Designing a nanobody against a PTS EIIA type-2 domain-containing protein

The target, a PTS EIIA type-2 domain-containing protein from an unclassified Phenylobacterium: MLIRDILTERDIVLDVLATDKAAVLARAAILLARTAGADQQTIGEALVAREQTGSTGFGSGVAIPHALVGGISAPTACLLLLGQPVAYDAIDERPVDIALGLLWPKHDTRGFLPGLAQIARVMRSGRTRKLLRTAPTAAAALAYLDQKVEASAPQDADVRLAGQDLYLQYA

The starting nanobody, numbered sequentially rather than by an antibody scheme: QVQLVESGGGLVQPRGSLRLSCAASGFTLFLYVVSWYRQAPGKEREMVSTINLLMGDTNYSDSVKGRFTISRDNAKNTVYLHMNSLKPEDTAVYYCNAKNGPGNPWGQGTQVTVSS

Structure prediction before any mutation:
Amino acid sequence: MLIRDILTERDIVLDVLATDKAAVLARAAILLARTAGADQQTIGEALVAREQTGSTGFGSGVAIPHALVGGISAPTACLLLLGQPVAYDAIDERPVDIALGLLWPKHDTRGFLPGLAQIARVMRSGRTRKLLRTAPTAAAALAYLDQKVEASAPQDADVRLAGQDLYLQYA
Amino acid sequence: QVQLVESGGGLVQPRGSLRLSCAASGFTLFLYVVSWYRQAPGKEREMVSTINLLMGDTNYSDSVKGRFTISRDNAKNTVYLHMNSLKPEDTAVYYCNAKNGPGNPWGQGTQVTVSS
């Protein structure tokens, strides 16, 4: 799965004003509801419920708020480029300024963990994060996400084989 | 049930090596930061090393840099701490923890003793 397969220009918002984590999640739910086929309240509740089991602020100013949602047929994403960093209880205790929201179909979770791994691999790039932070348009931001991904690491293959079923028991 | 189990501790001579394992059951480690801590008698627990399994970053305390290596085997849902050039000062109970994991779990610990 490529990020371009689940994210278009209309799913990307620059200079988002959000004062806290709850506002970030609420804004993500608004965008995700435009495409997902589930209503905004259902999406917002799912994102909050997942966040309560542990922060989705994964480090380096990046959050990947996500949830498994019933009633949708395909993965759905949004990208929020925040106008100012937001306290997010992230793993490295740094504030978040890049939030990529992700929904996955609850009844067909094949590819979920590999999909998260692909997103994380793109977001590991300091160059990509810097470009996103200064992106002039949603089109530019999307192009920066579609720039090359380094050759697959053995860790991605291991994730596909080992982790998928275990995560589903607790997501 | 969610568990972390440390293993691989033991008695070792100075300049020796050990490999500790932190194995998870009931959840996948992939989404979390796994940290090794240690606690010597009469001392506070201190961070030794971390790995952010999703984002790939690793960190080490100054006291172990260049001697210890943190690694993972995702297929076995396990994180390792490879300890080289061991010193008597490394004697402690070693614990692993999955930050932001379900219930923020800790293991029971494994004793490492480096003879003086």

All structures and effects on binding here are computed, and none has been tested by experiment.

What does L31W+N100Q do to the starting nanobody? Its L31, in CDR1, rests against target L116 and Y167, while N100, in CDR3, grazes target T53, G54, S55 and I91. Predicted binding is reduced. The variant has no reliable pose, so contacts cannot explain the loss, though tryptophan may be too bulky here.

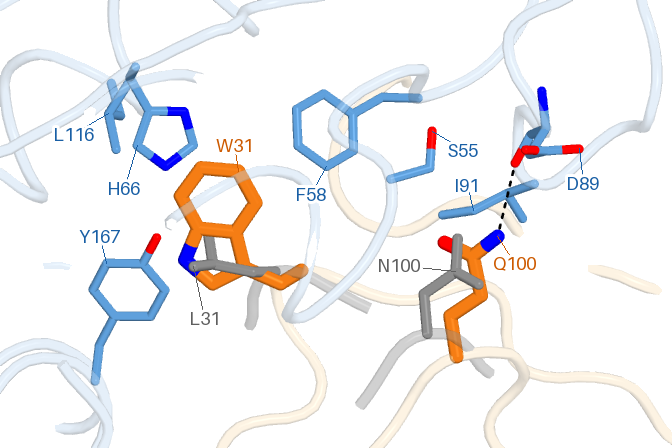
L31W+N100Q near target S55, I91, L116 and Y167, with old side chains gray, new ones orange and target residues blue. Dashes in these pictures mark polar contacts in a single prediction; the text goes by what most predictions agree on, which may be fewer bonds.

How does G26F+F27I+Y32K fare? These CDR1 residues touch the target only lightly: G26 at L166 and Y170, F27 at L166, and Y32 at I91. The variant comes out far behind the start in the prediction. Its placement is uncertain; perhaps the two lost aromatic rings help shape the loop.

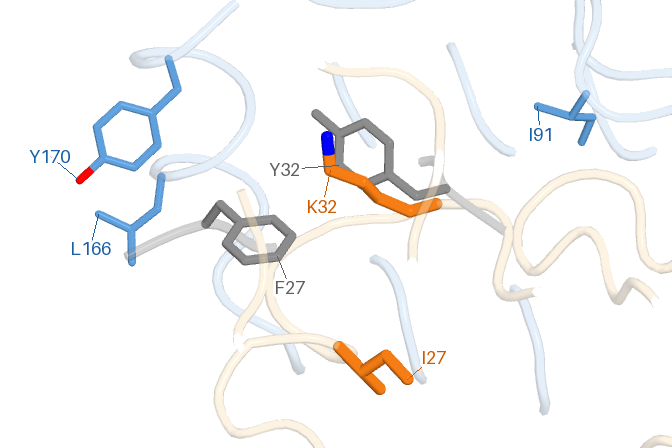
Y32K and F27I beside target I91, L166 and Y170.

What about G26Y+V33K+G56S? Binder G26 skims target L166 and Y170, V33 in CDR1 lies against target I91, and G56 in CDR2 just reaches target R124. The predicted effect is positive, and this variant becomes the current lead. Y26 finds no steady partner, but K33 hydrogen-bonds to the backbone of I91, and S56 both packs against R124 and hydrogen-bonds to it. The new polar contacts may explain the gain, though no mutation is isolated.

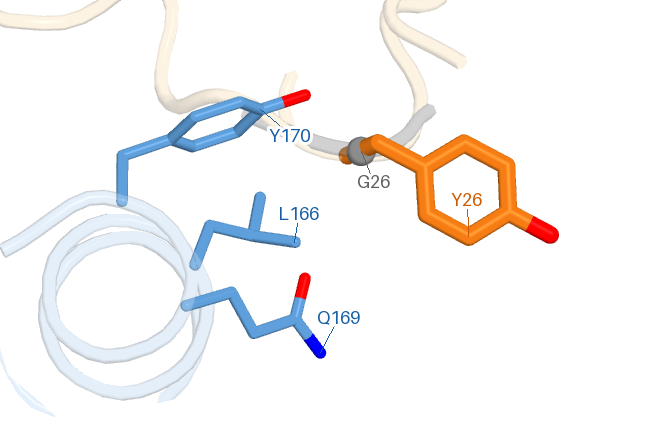
G26Y with target L166, Q169 and Y170.

Does L54M change anything? In CDR2, L54 contacts target F58 and A120, and its backbone hydrogen-bonds to target R124. Predicted binding is essentially unchanged, and the current lead stays. Methionine keeps those contacts, suggesting that one flexible hydrophobic chain can stand in for another. Elsewhere, binder L31 gains contact with F58 and K33 loses its hydrogen bond.

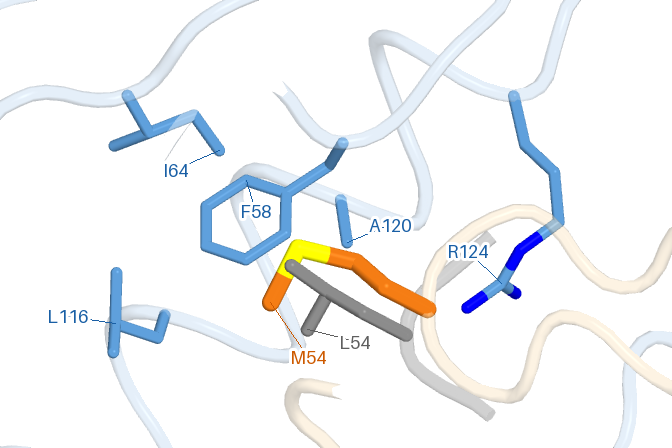
L54M among target F58, A120 and R124.

What happens with the reversion Y26G+K33V? Binder Y26 has no lasting contact, and K33 bonds to the backbone of target I91. The variant is inferior by the score and is dropped. V33 again packs against I91, G26 brushes target L166 and Q169, and binder P102 meets target Y170. Since S56 remains, Y26, K33 or both evidently contribute to the current lead.

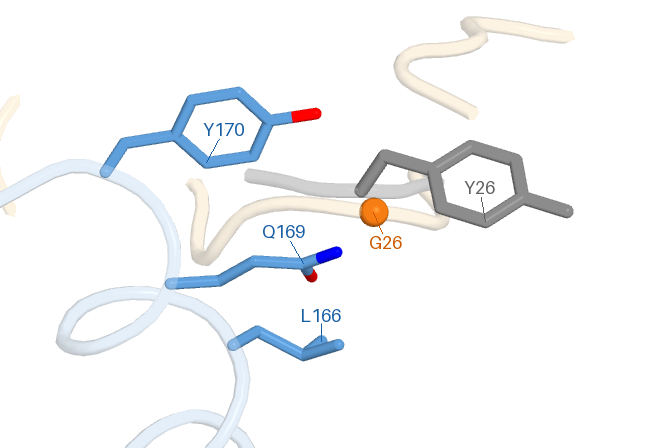
Y26G near target L166, Q169 and Y170.

How does CDR2 respond to M55H+S56D? M55 nestles against target F58, A120, M123 and R124, and S56 hydrogen-bonds to R124. The pair is predicted to be very harmful. No dependable pose emerges, but a polar histidine may suit methionine's largely hydrophobic surroundings poorly.

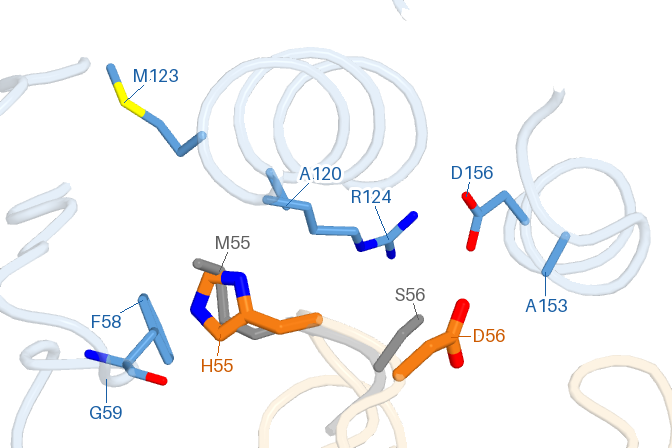
M55H+S56D laid onto the earlier design's pose, near target F58, A120, M123 and R124.

What does L54Y do, replacing the leucine against target F58 and A120? Predicted binding is sharply reduced. The variant cannot be placed with confidence, so the cause is a guess: the ring or its hydroxyl may be unwelcome in this nonpolar patch.

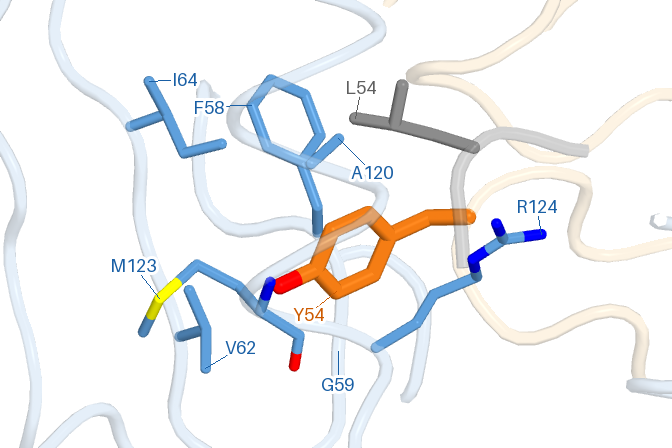
L54Y among target F58, I64, A120 and M123.

And F30L+L54F? In CDR1, F30 touches target A117 and V159, while L54 still sits on target F58 and A120. This variant comes out ahead in the prediction and becomes the current lead. L30 contacts target L116 and A117, and F54 keeps leucine's partners while adding target I64 and I119. The backbone of binder L53 now bonds to target R124, M55 trades target F58 and R124 for G59, and K33 loses its hydrogen bond. Phenylalanine plausibly fills the patch more fully, which points to the hydroxyl as tyrosine's problem.

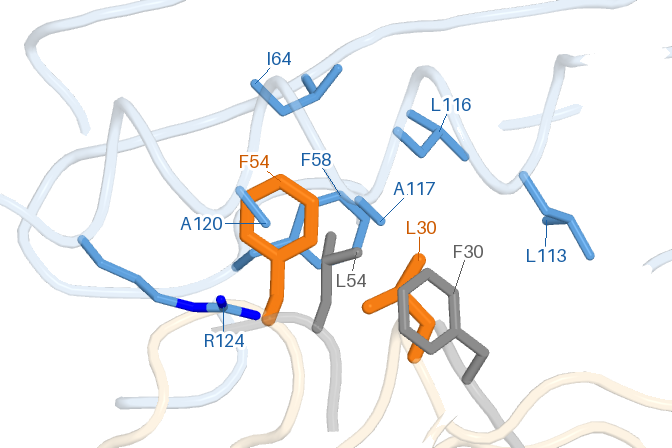
F30L+L54F with target F58, I64, L116, A117 and A120.

What is the effect of T28E+Y32F? In CDR1, T28 now leans on target L113, and Y32 has only glancing contact with target I91. The predicted effect is strongly negative. Without a trustworthy pose the cause is unclear, though a charge beside leucine could be costly.

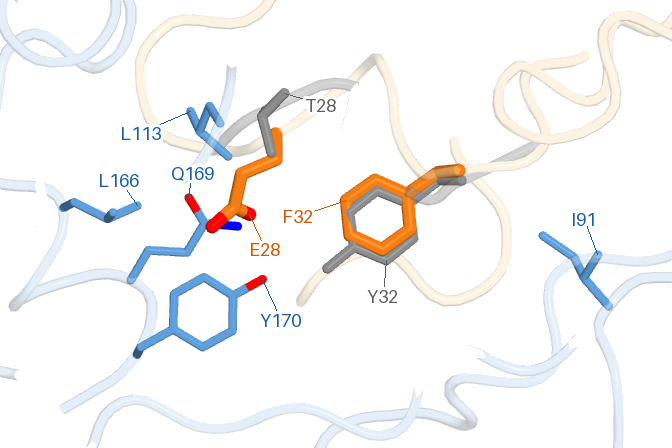
T28E+Y32F overlaid on the earlier design's pose, near target I91 and L113.

Where does L31K+S56Y land? Binder L31 packs against target F58, and S56 contacts and hydrogen-bonds to target R124. The variant is far inferior by the score, with no well-defined pose. Burying lysine's charge or crowding R124 with a large ring could be responsible.

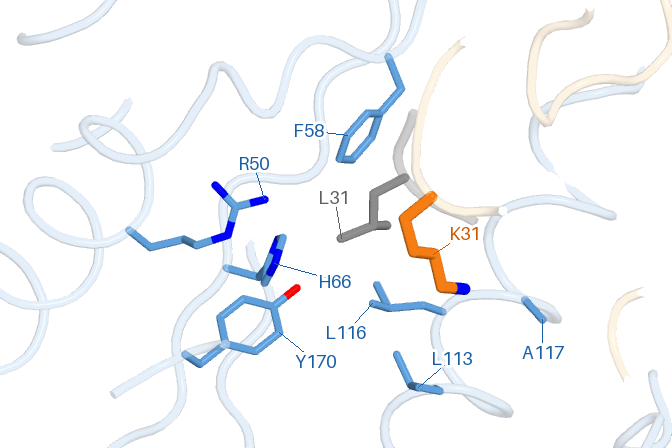
L31K superimposed on the earlier design's pose, near target F58, L113 and L116.

Does D57H matter, given that this CDR2 aspartate only brushes target S60? Predicted binding is greatly reduced, and the modeled pose becomes uncertain. So faint a contact does not explain the result; the aspartate may support the loop's shape or charge balance.

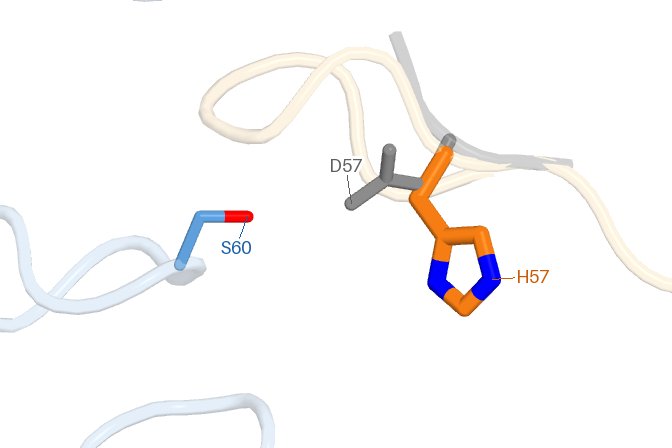
D57H laid onto the earlier design's pose, beside target S60.

What follows from T28R+L30Y+S56A? Binder T28 touches target L113, L30 touches target L116 and A117, and S56 bonds to target R124. The variant falls far behind in the prediction and has no convincing pose. It puts polar groups by a hydrophobic helical surface and removes a hydrogen-bonding hydroxyl, and either might hurt.

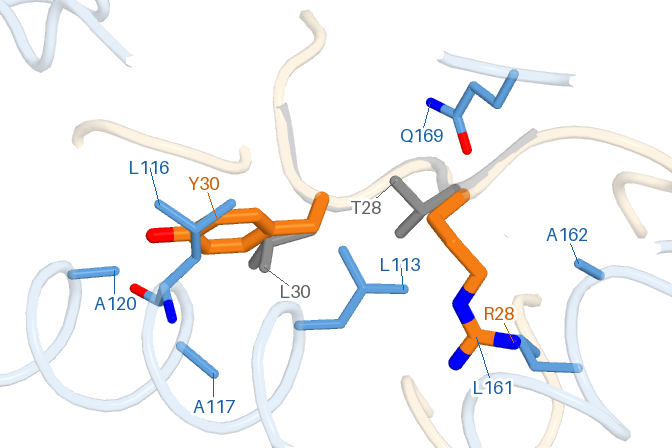
L30Y and T28R overlaid on the earlier design's pose, near target L113, L116 and A117.

What does L30F do alone, replacing the leucine on target L116 and A117? Predicted binding is improved, making this the current lead. F30 reaches target A117, A120 and V159, probably covering more hydrophobic surface. In the binder's framework, N74 gains a hydrogen bond to target D156, and A75 meets target D158. With F30 restored, the earlier gain from F30L+L54F can be credited to L54F.

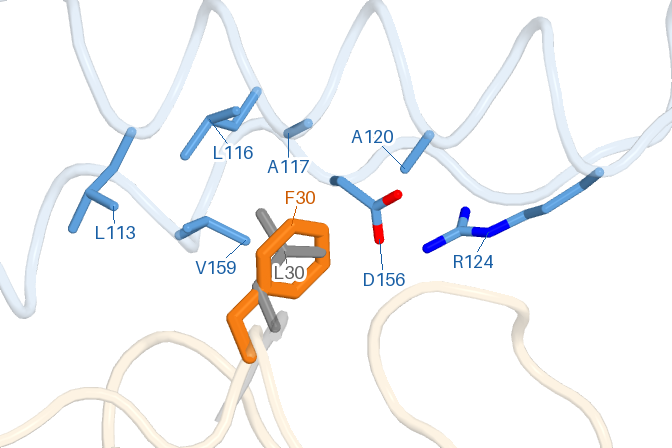
L30F among target L116, A117, A120 and V159.

How does T28N+F54L compare? Binder T28 rests on target L113, while F54 contacts target F58, I64, L116 and A120 and bonds through its backbone to R124. The predicted effect is strongly negative, and no reliable pose is found. Losing the ring probably leaves the patch underfilled, although asparagine may share the blame.

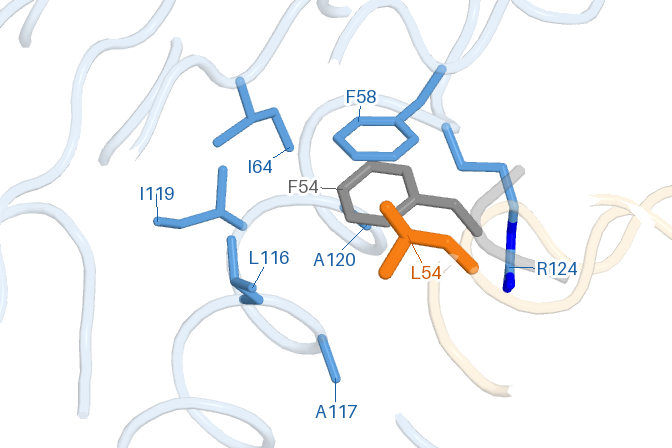
F54L with target F58, I64, L116 and A120.

What comes of S56D+P102N? Binder S56 packs against and hydrogen-bonds to target R124, and P102 in CDR3 grazes target Q169. The pair is predicted to be helpful and is kept. D56 stays against R124 without the hydrogen bond, and N102 lightly touches target Q52 and T53. Binder N100 now contacts target G54 and bonds to the backbone of S55, while binder N74 meets target Q155. Charge attraction to R124, a CDR3 freed from proline, or both may help. The result also casts suspicion on histidine in M55H+S56D.

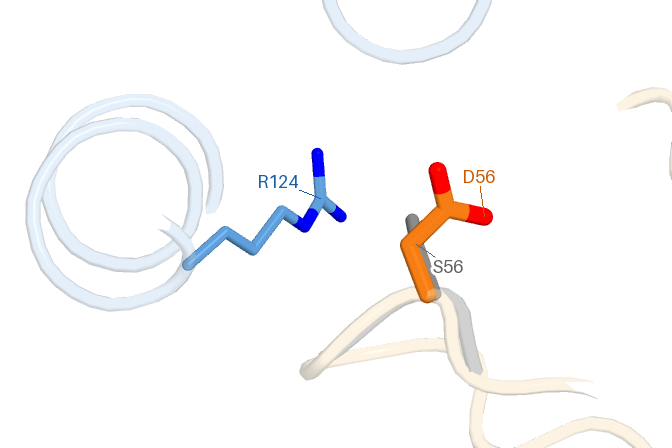
S56D beside target R124.

That variant is the best overall, far superior to the start by the score, with a confidently modeled interface. It carries G26Y+V33K+L54F+G56D+P102N: QVQLVESGGGLVQPRGSLRLSCAASYFTLFLYKVSWYRQAPGKEREMVSTINLFMDDTNYSDSVKGRFTISRDNAKNTVYLHMNSLKPEDTAVYYCNAKNGNGNPWGQGTQVTVSS

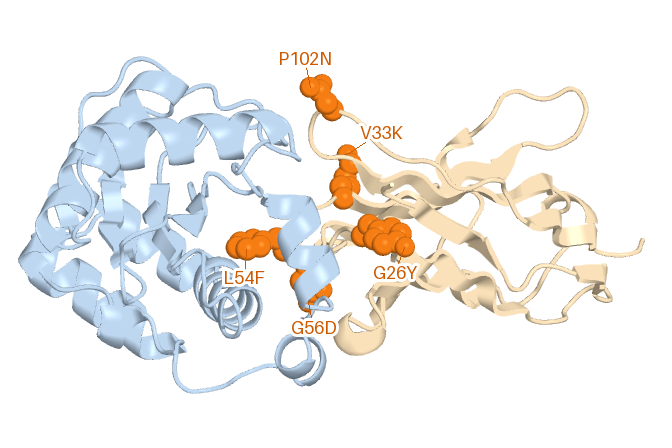
The whole final complex, with the target pale blue, the binder pale orange and side chains that differ from the start as orange spheres.

The predictions favor a hydrophobic center: phenylalanine at binder position 54 against target F58, I64 and A120, another at 30 against target L116, A117, A120 and V159, and L31 and M55 retained alongside. Target R124 is held by the backbones of binder L53 and F54, and appears to suit a small polar or acidic neighbor at 56. Around this center, binder T28 meets target L113, K33 meets I91, N100 bonds to the backbone of S55, and framework N74 bonds to Q155 and D156. Y26 with K33, and D56 with N102, are supported only as pairs.

The predictions argue most clearly against tyrosine at binder position 54 and histidine at 57. They also disfavor replacing F27, T28, L31, Y32 or M55, though that evidence comes only from combined mutations.